Redesigning an antibody Fv against a bacterial DUF1858 protein

A helical glutamate sat in the middle of the site on this bacterial DUF1858 domain-containing protein, with other glutamates nearby and a hydrophobic patch running out to a cysteine-bearing loop. All structures and outcomes here came from computation, and none from experiment.

Target sequence: MKKKKIEISLESNIMEIIENYPEAIEVFVEYNLPCVGCSAARYESIKDIVAEFGIDGDELIGKIKEGIN

Starting Fv: VH: EVQLLESGGGVVQPGGSLRLSCAASGFTLSDYSMNWVRQAPGRGLEWVSAIDRVLGSIYYADSVKGRFTISRDNSKNTLYLQMNSLRAEDTAVYYCAKLFYFLDELLGKDPRPYWGQGTLVTVSS VL: DIVMTQSPLSLPVTPGEPASISCRSSQSLVFFFGKNTLDWYLQKPGQSPQLLIYLASNRASGVPDRFSGSGSGTDFTLKISRVEAEDVGVYYCMQNGRKRSTFGQGTRLEIK

Numbering is sequential along each chain. Binder residues are marked VH or VL, and unmarked ones belong to the target.

The first mutant, VH Y101S/VL F32G, ranked worse than the start. VH Y101 in CDR-H3 had hydrogen-bonded to the central glutamate, E26, while VL F32 in CDR-L1 had rested against I18, I25, F28 and V36. With both rings gone the complex could not be modelled reliably, and either replacement could have been responsible.

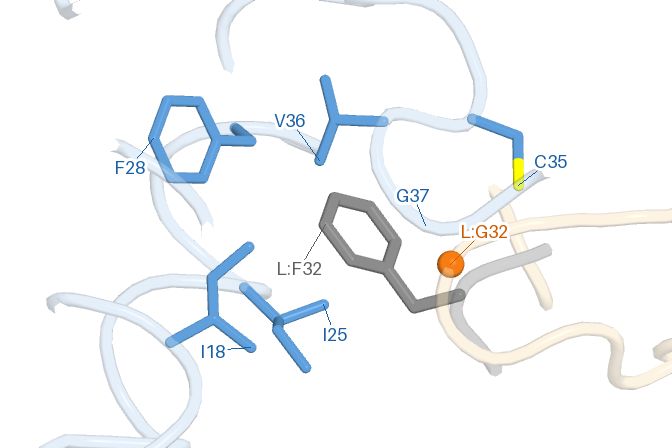
VL F32G is laid onto the earlier pose, with the old side chain gray, the new residue orange, and target residues including I18, I25, F28 and V36 blue. The close-ups each come from a single predicted structure, whose polar contacts are dashed; the text goes by what most predictions agree on, which may be fewer bonds.

VL V30D also ranked worse. The valine had only grazed C35 and C38, and the mutant had no dependable pose. A carboxylate may have been unwelcome beside this largely nonpolar loop.

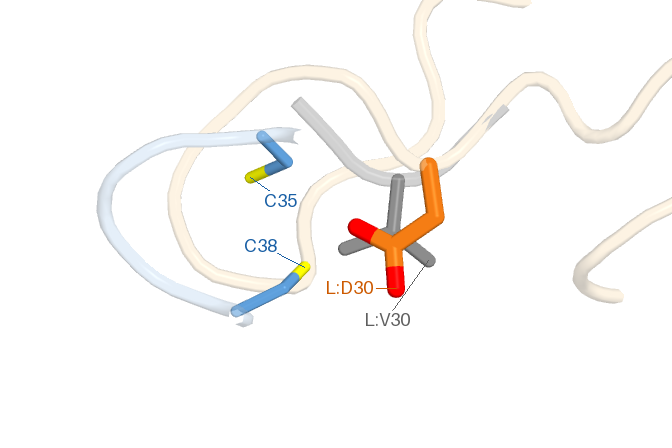
VL V30D is shown with target C35 and C38.

VL F32Y ranked better and became the best design so far. The ring stayed on I18 and I25 but exchanged F28 and V36 for C35, which VL F31 now reached too. Meanwhile VH V54 lost G67 and VH L55 lost V27. Tyrosine plausibly suited the edge of the patch, keeping an aromatic face for the isoleucines while offering a hydroxyl to the loop.

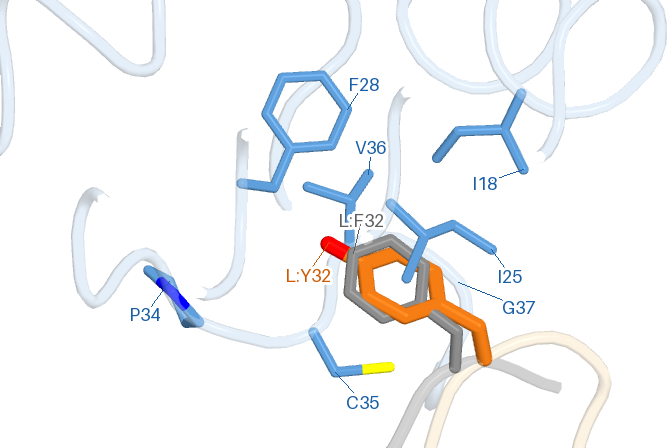
VL F32Y is shown with target I18, I25, F28 and P34 through G37.

Built on that design, VH R53T/VL F31L ranked far worse. It removed the arginine's salt bridge to E26 along with the ring that had covered I25, V29 and C35. No convincing pose emerged, and the two losses could not be separated.

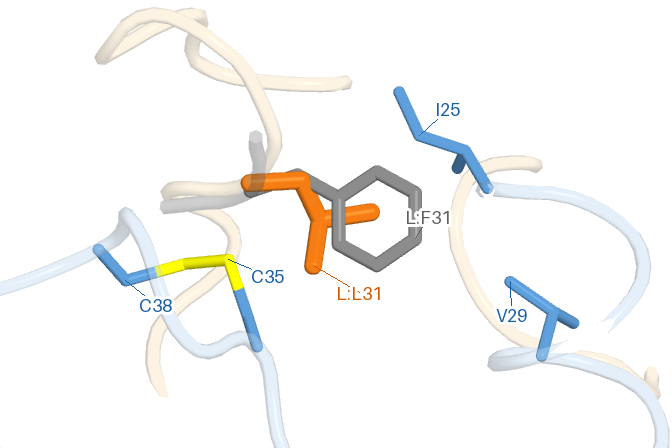
VL F31L is overlaid on the earlier pose beside target I25, V29, C35 and C38.

With VH L103S, the design ranked worse. The CDR-H3 leucine had lain against P22 and E26, whereas serine hydrogen-bonded to E26 and gave up P22. VL Y32 picked up G37, but VL F31 lost C35 and VL F33 lost I25. The new bond apparently did not repay the lost nonpolar packing.

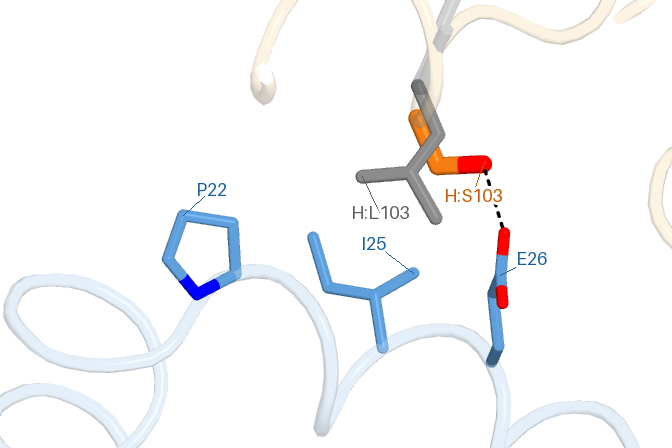
VH L103S is shown with target P22, I25 and E26.

VH S33I, in CDR-H1, ranked far worse. Serine had just brushed E26, and the mutant could not be placed with confidence. A bulky, branched side chain may have crowded the glutamate or the neighbouring binder loops.

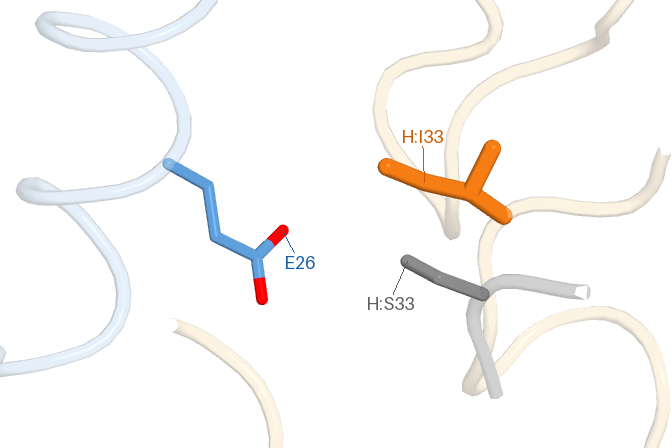
VH S33I appears beside target E26.

The single replacement VL F31M ranked worse. Phenylalanine had packed against I25, V29 and C35, while methionine only skimmed V29, C35 and C38. Hydrophobicity alone seemed insufficient, with a flexible chain standing in poorly for the flat ring.

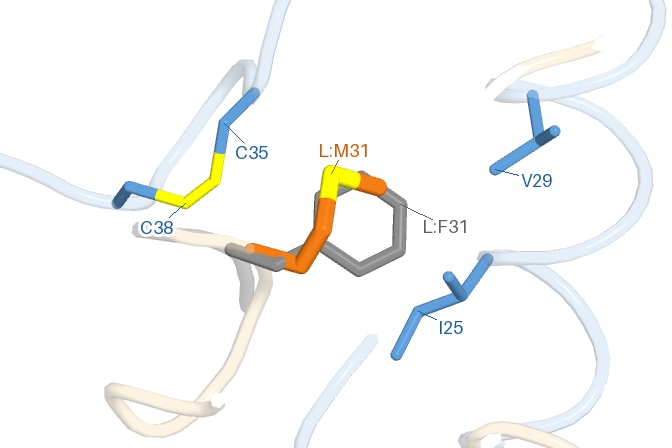
VL F31M is shown with target I25, V29, C35 and C38.

VH L55K/VL F33Y ranked far worse. The leucine had leaned on E30 and K63, and the phenylalanine on I18 and I25. Lysine might have been repelled by K63, or the added hydroxyl might have been costly to bury, but there was no trustworthy pose to check either idea against.

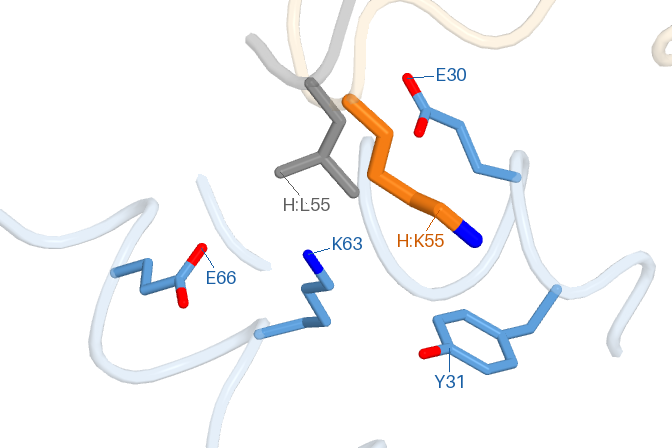
VH L55K is shown with target E30, Y31, K63 and E66.

VL Y32K likewise ranked far worse. Tyrosine had covered I18, I25 and C35, and the lysine mutant found no reliable placement. Trading an aromatic face for a charge on this hydrophobic patch was the likely cost.

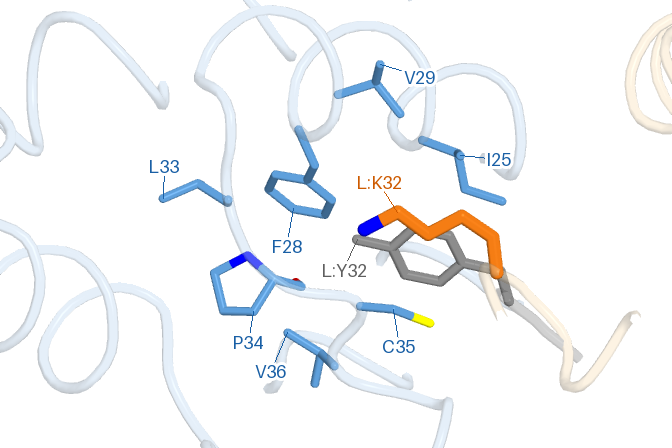
VL Y32K is laid onto the earlier pose with target I25, F28, V29 and L33 through V36.

VH L107E ranked about the same and was not kept. Leucine had touched P22 and E23. Glutamate retained E23 but brought its charge close to both E23 and E26, and VL F31 lost C35. These contacts did not explain why the replacement was tolerated.

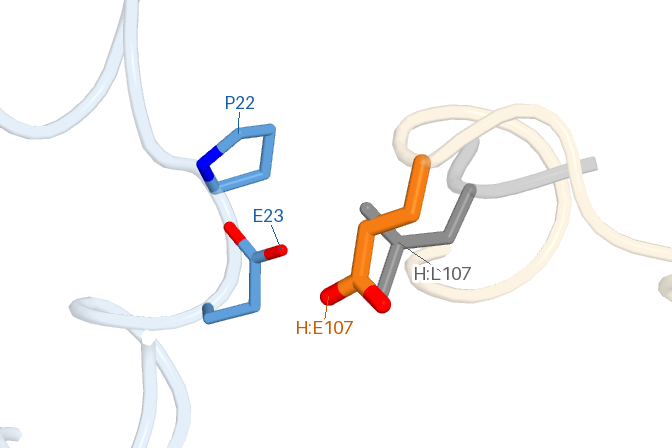
VH L107E appears beside target P22 and E23.

Within CDR-L1, VL V30I/F33Y ranked far worse. Valine had scarcely reached C38, phenylalanine had lain on I18 and I25, and the mutant's pose was uncertain. Both mutants carrying VL F33Y had fared badly, which cast suspicion on that hydroxyl without isolating it.

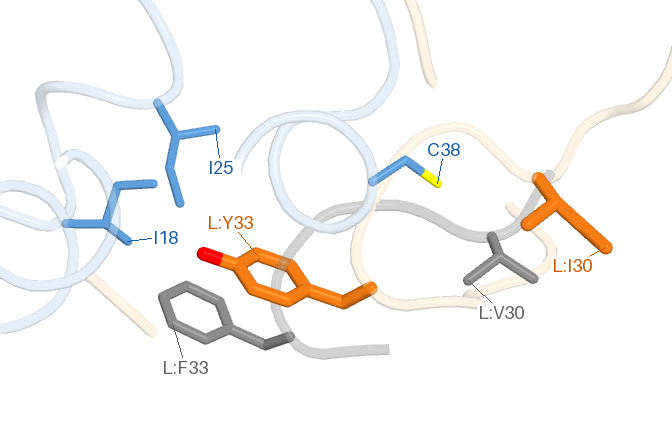
VL V30I/F33Y is shown with target I18, I25 and C38.

VH D52F ranked better and was carried forward. The CDR-H2 aspartate had sat close to the like charges of E26 and E30, whereas phenylalanine packed against E26. Nearby, VH V54 gained a backbone hydrogen bond to E26 and contact with E23 and G67. Relief of repulsion, together with the new packing, probably outweighed the loss of the VH R53 salt bridge to E26 and of the contacts from VH L55 to E30 and VL F31 to C35.

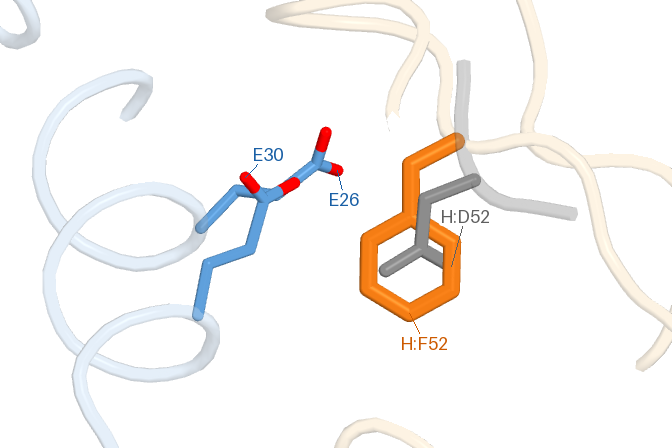
VH D52F is shown with target E26 and E30.

On top of that, VH Y101G/E105I ranked better and became the best design so far. By then the tyrosine only grazed E26 and V29, and the glutamate had no persistent target contact. Neither new residue touched the target steadily, and VH L103 lost I25 and E26, so the contacts did not account for the gain. A change in CDR-H3 shape, or less negative charge near an acidic site, might have helped.

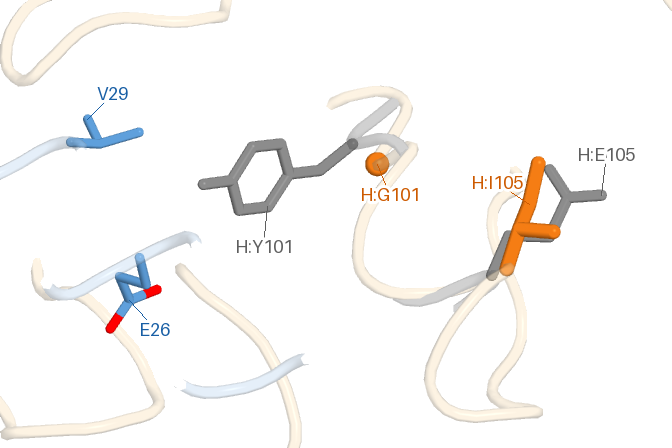
VH Y101G/E105I is shown with target E26 and V29.

VH L55W/L103A ranked far worse. VH L55 had fitted against V27, K63 and E66, and tryptophan swapped V27 for E30 while hydrogen-bonding to the K63 backbone. Alanine hardly reached P22, where VH L103 had packed. VH S33 gained a hydrogen bond to E26, but VL Y32 lost L33. Added polar bonds again seemed a poor exchange for nonpolar fit, though neither replacement could be blamed alone.

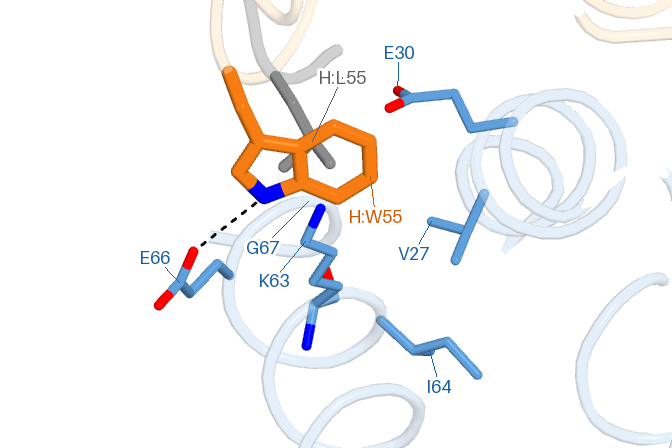
VH L55W is shown among target V27, E30, K63, I64, E66 and G67.

The pair VL F31Y/K99Y ranked worse. Packing by VL F31 on I25, V29 and P34 gave way to glancing contacts. In CDR-L3, lysine had lain along E30 and hydrogen-bonded to N32, whereas tyrosine merely rested on N32. CDR-H2 contacts shifted too: VH F52 went from E26 to V29, the VH V54 backbone bond moved from E26 to E30, and VH R53 regained its salt bridge. Either light-chain loss could have mattered.

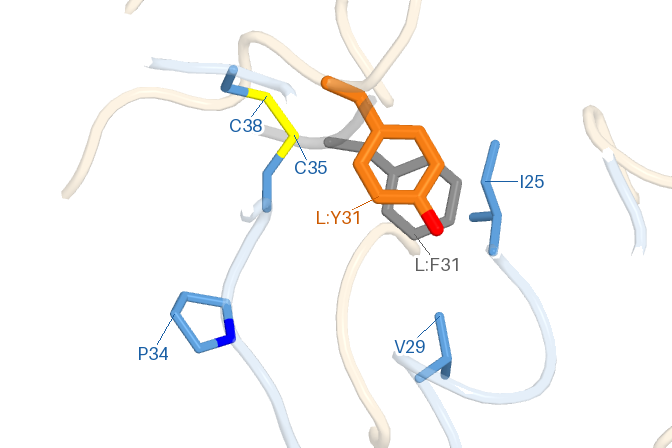
VL F31Y is shown with target I25, V29, P34, C35 and C38.

VL F33M ranked about level with the best design so far, and phenylalanine stayed. The ring had contacted M15 and I18, while methionine only brushed I18. This suggested that close packing here mattered less than at VL F31.

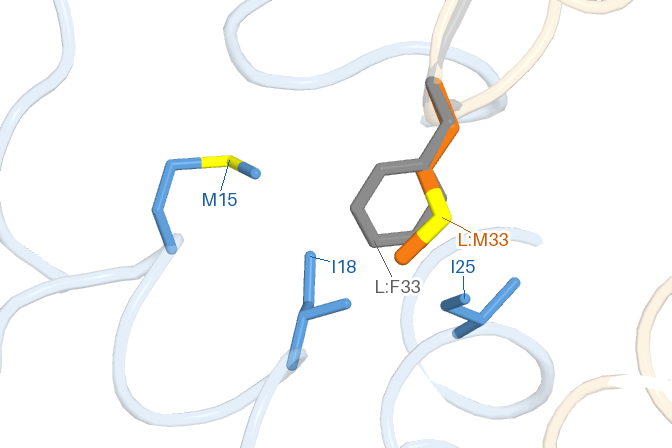
VL F33M appears with target M15, I18 and I25.

VH V54R/VL Y32F ranked far worse. Valine had contacted E23, E26 and G67 and made a backbone bond to E26. Arginine, despite the acidic surroundings, only grazed N69, and VH L55 came off V27 and K63. VL Y32 had by now spanned I18, I25, F28 and L33 through V36, with a hydrogen bond to the L33 backbone. Phenylalanine kept the helical contacts but held the loop only at P34, through packing and a backbone bond. The reversion probably contributed, given the earlier advantage of tyrosine, but its share was unknown.

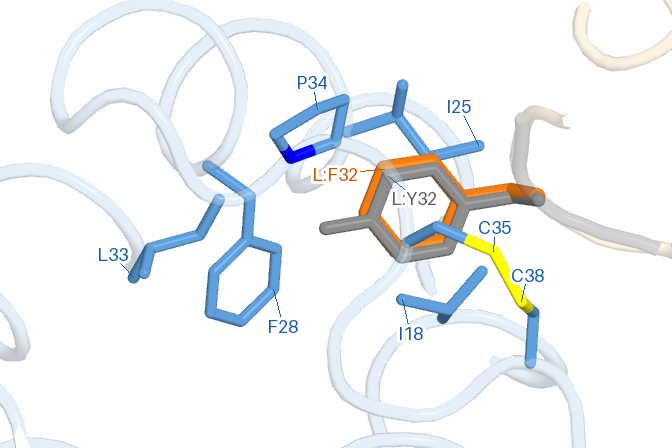
VL Y32F is shown with target I18, I25, F28, L33, P34, C35 and C38.

With VH L55T/VL Y32L, the design ranked far worse. Threonine left V27, K63 and E66 for hydrogen bonds to E30 and, through its backbone, E26. In CDR-L1, leucine kept only I18 and I25 of the tyrosine's broad footprint, and VL R98 lost P34. New polar links from VH S33 and VH R53 to E26 apparently could not offset the packing lost across both chains.

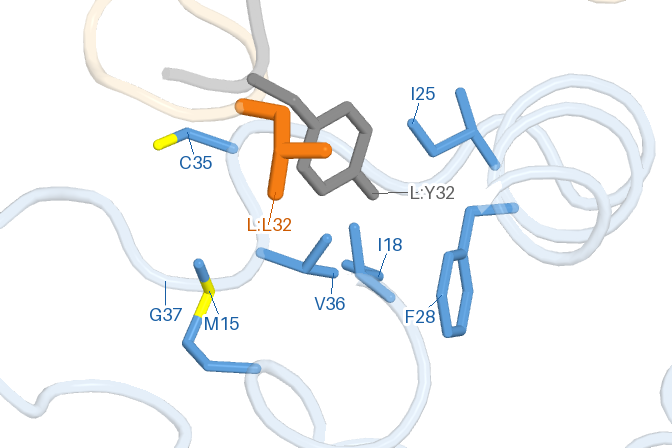
VL Y32L is shown with target M15, I18, I25, F28 and C35 through G37.

The best design overall carried VH D52F/Y101G/E105I and VL F32Y. It ranked far better than the start, and its interface was predicted with confidence.

Final Fv: VH: EVQLLESGGGVVQPGGSLRLSCAASGFTLSDYSMNWVRQAPGRGLEWVSAIFRVLGSIYYADSVKGRFTISRDNSKNTLYLQMNSLRAEDTAVYYCAKLFGFLDILLGKDPRPYWGQGTLVTVSS VL: DIVMTQSPLSLPVTPGEPASISCRSSQSLVFYFGKNTLDWYLQKPGQSPQLLIYLASNRASGVPDRFSGSGSGTDFTLKISRVEAEDVGVYYCMQNGRKRSTFGQGTRLEIK

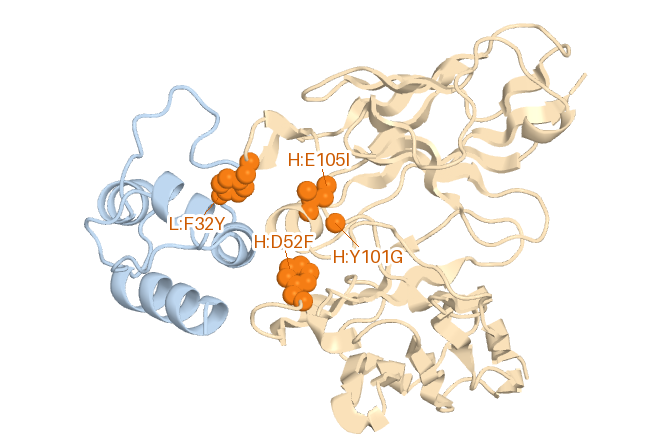
The whole final complex is shown with the target pale blue, the binder pale orange and the side chains that differ from the start as orange spheres.

Taken together, the predictions favored aromatic cover for the hydrophobic patch: tyrosine at VL 32, reaching from I18 and I25 to the L33 backbone, and phenylalanine at VL 31 over I25, V29 and P34. Opposite E26 and E30 they favored phenylalanine over aspartate at VH 52, with a small serine at VH 33 and leucine at VH 103 against P22. VH V54, VH L55 and VL K99 also carried the modelled interface, although they were only replaced in pairs, and VH G101 with VH I105 was favored only as a combination. VL 33 tolerated methionine and VH 107 tolerated glutamate. The predictions argued against aspartate at VL 30, lysine at VL 32, branched bulk at VH 33, and giving up fitted nonpolar packing for extra hydrogen bonds to the target's glutamates.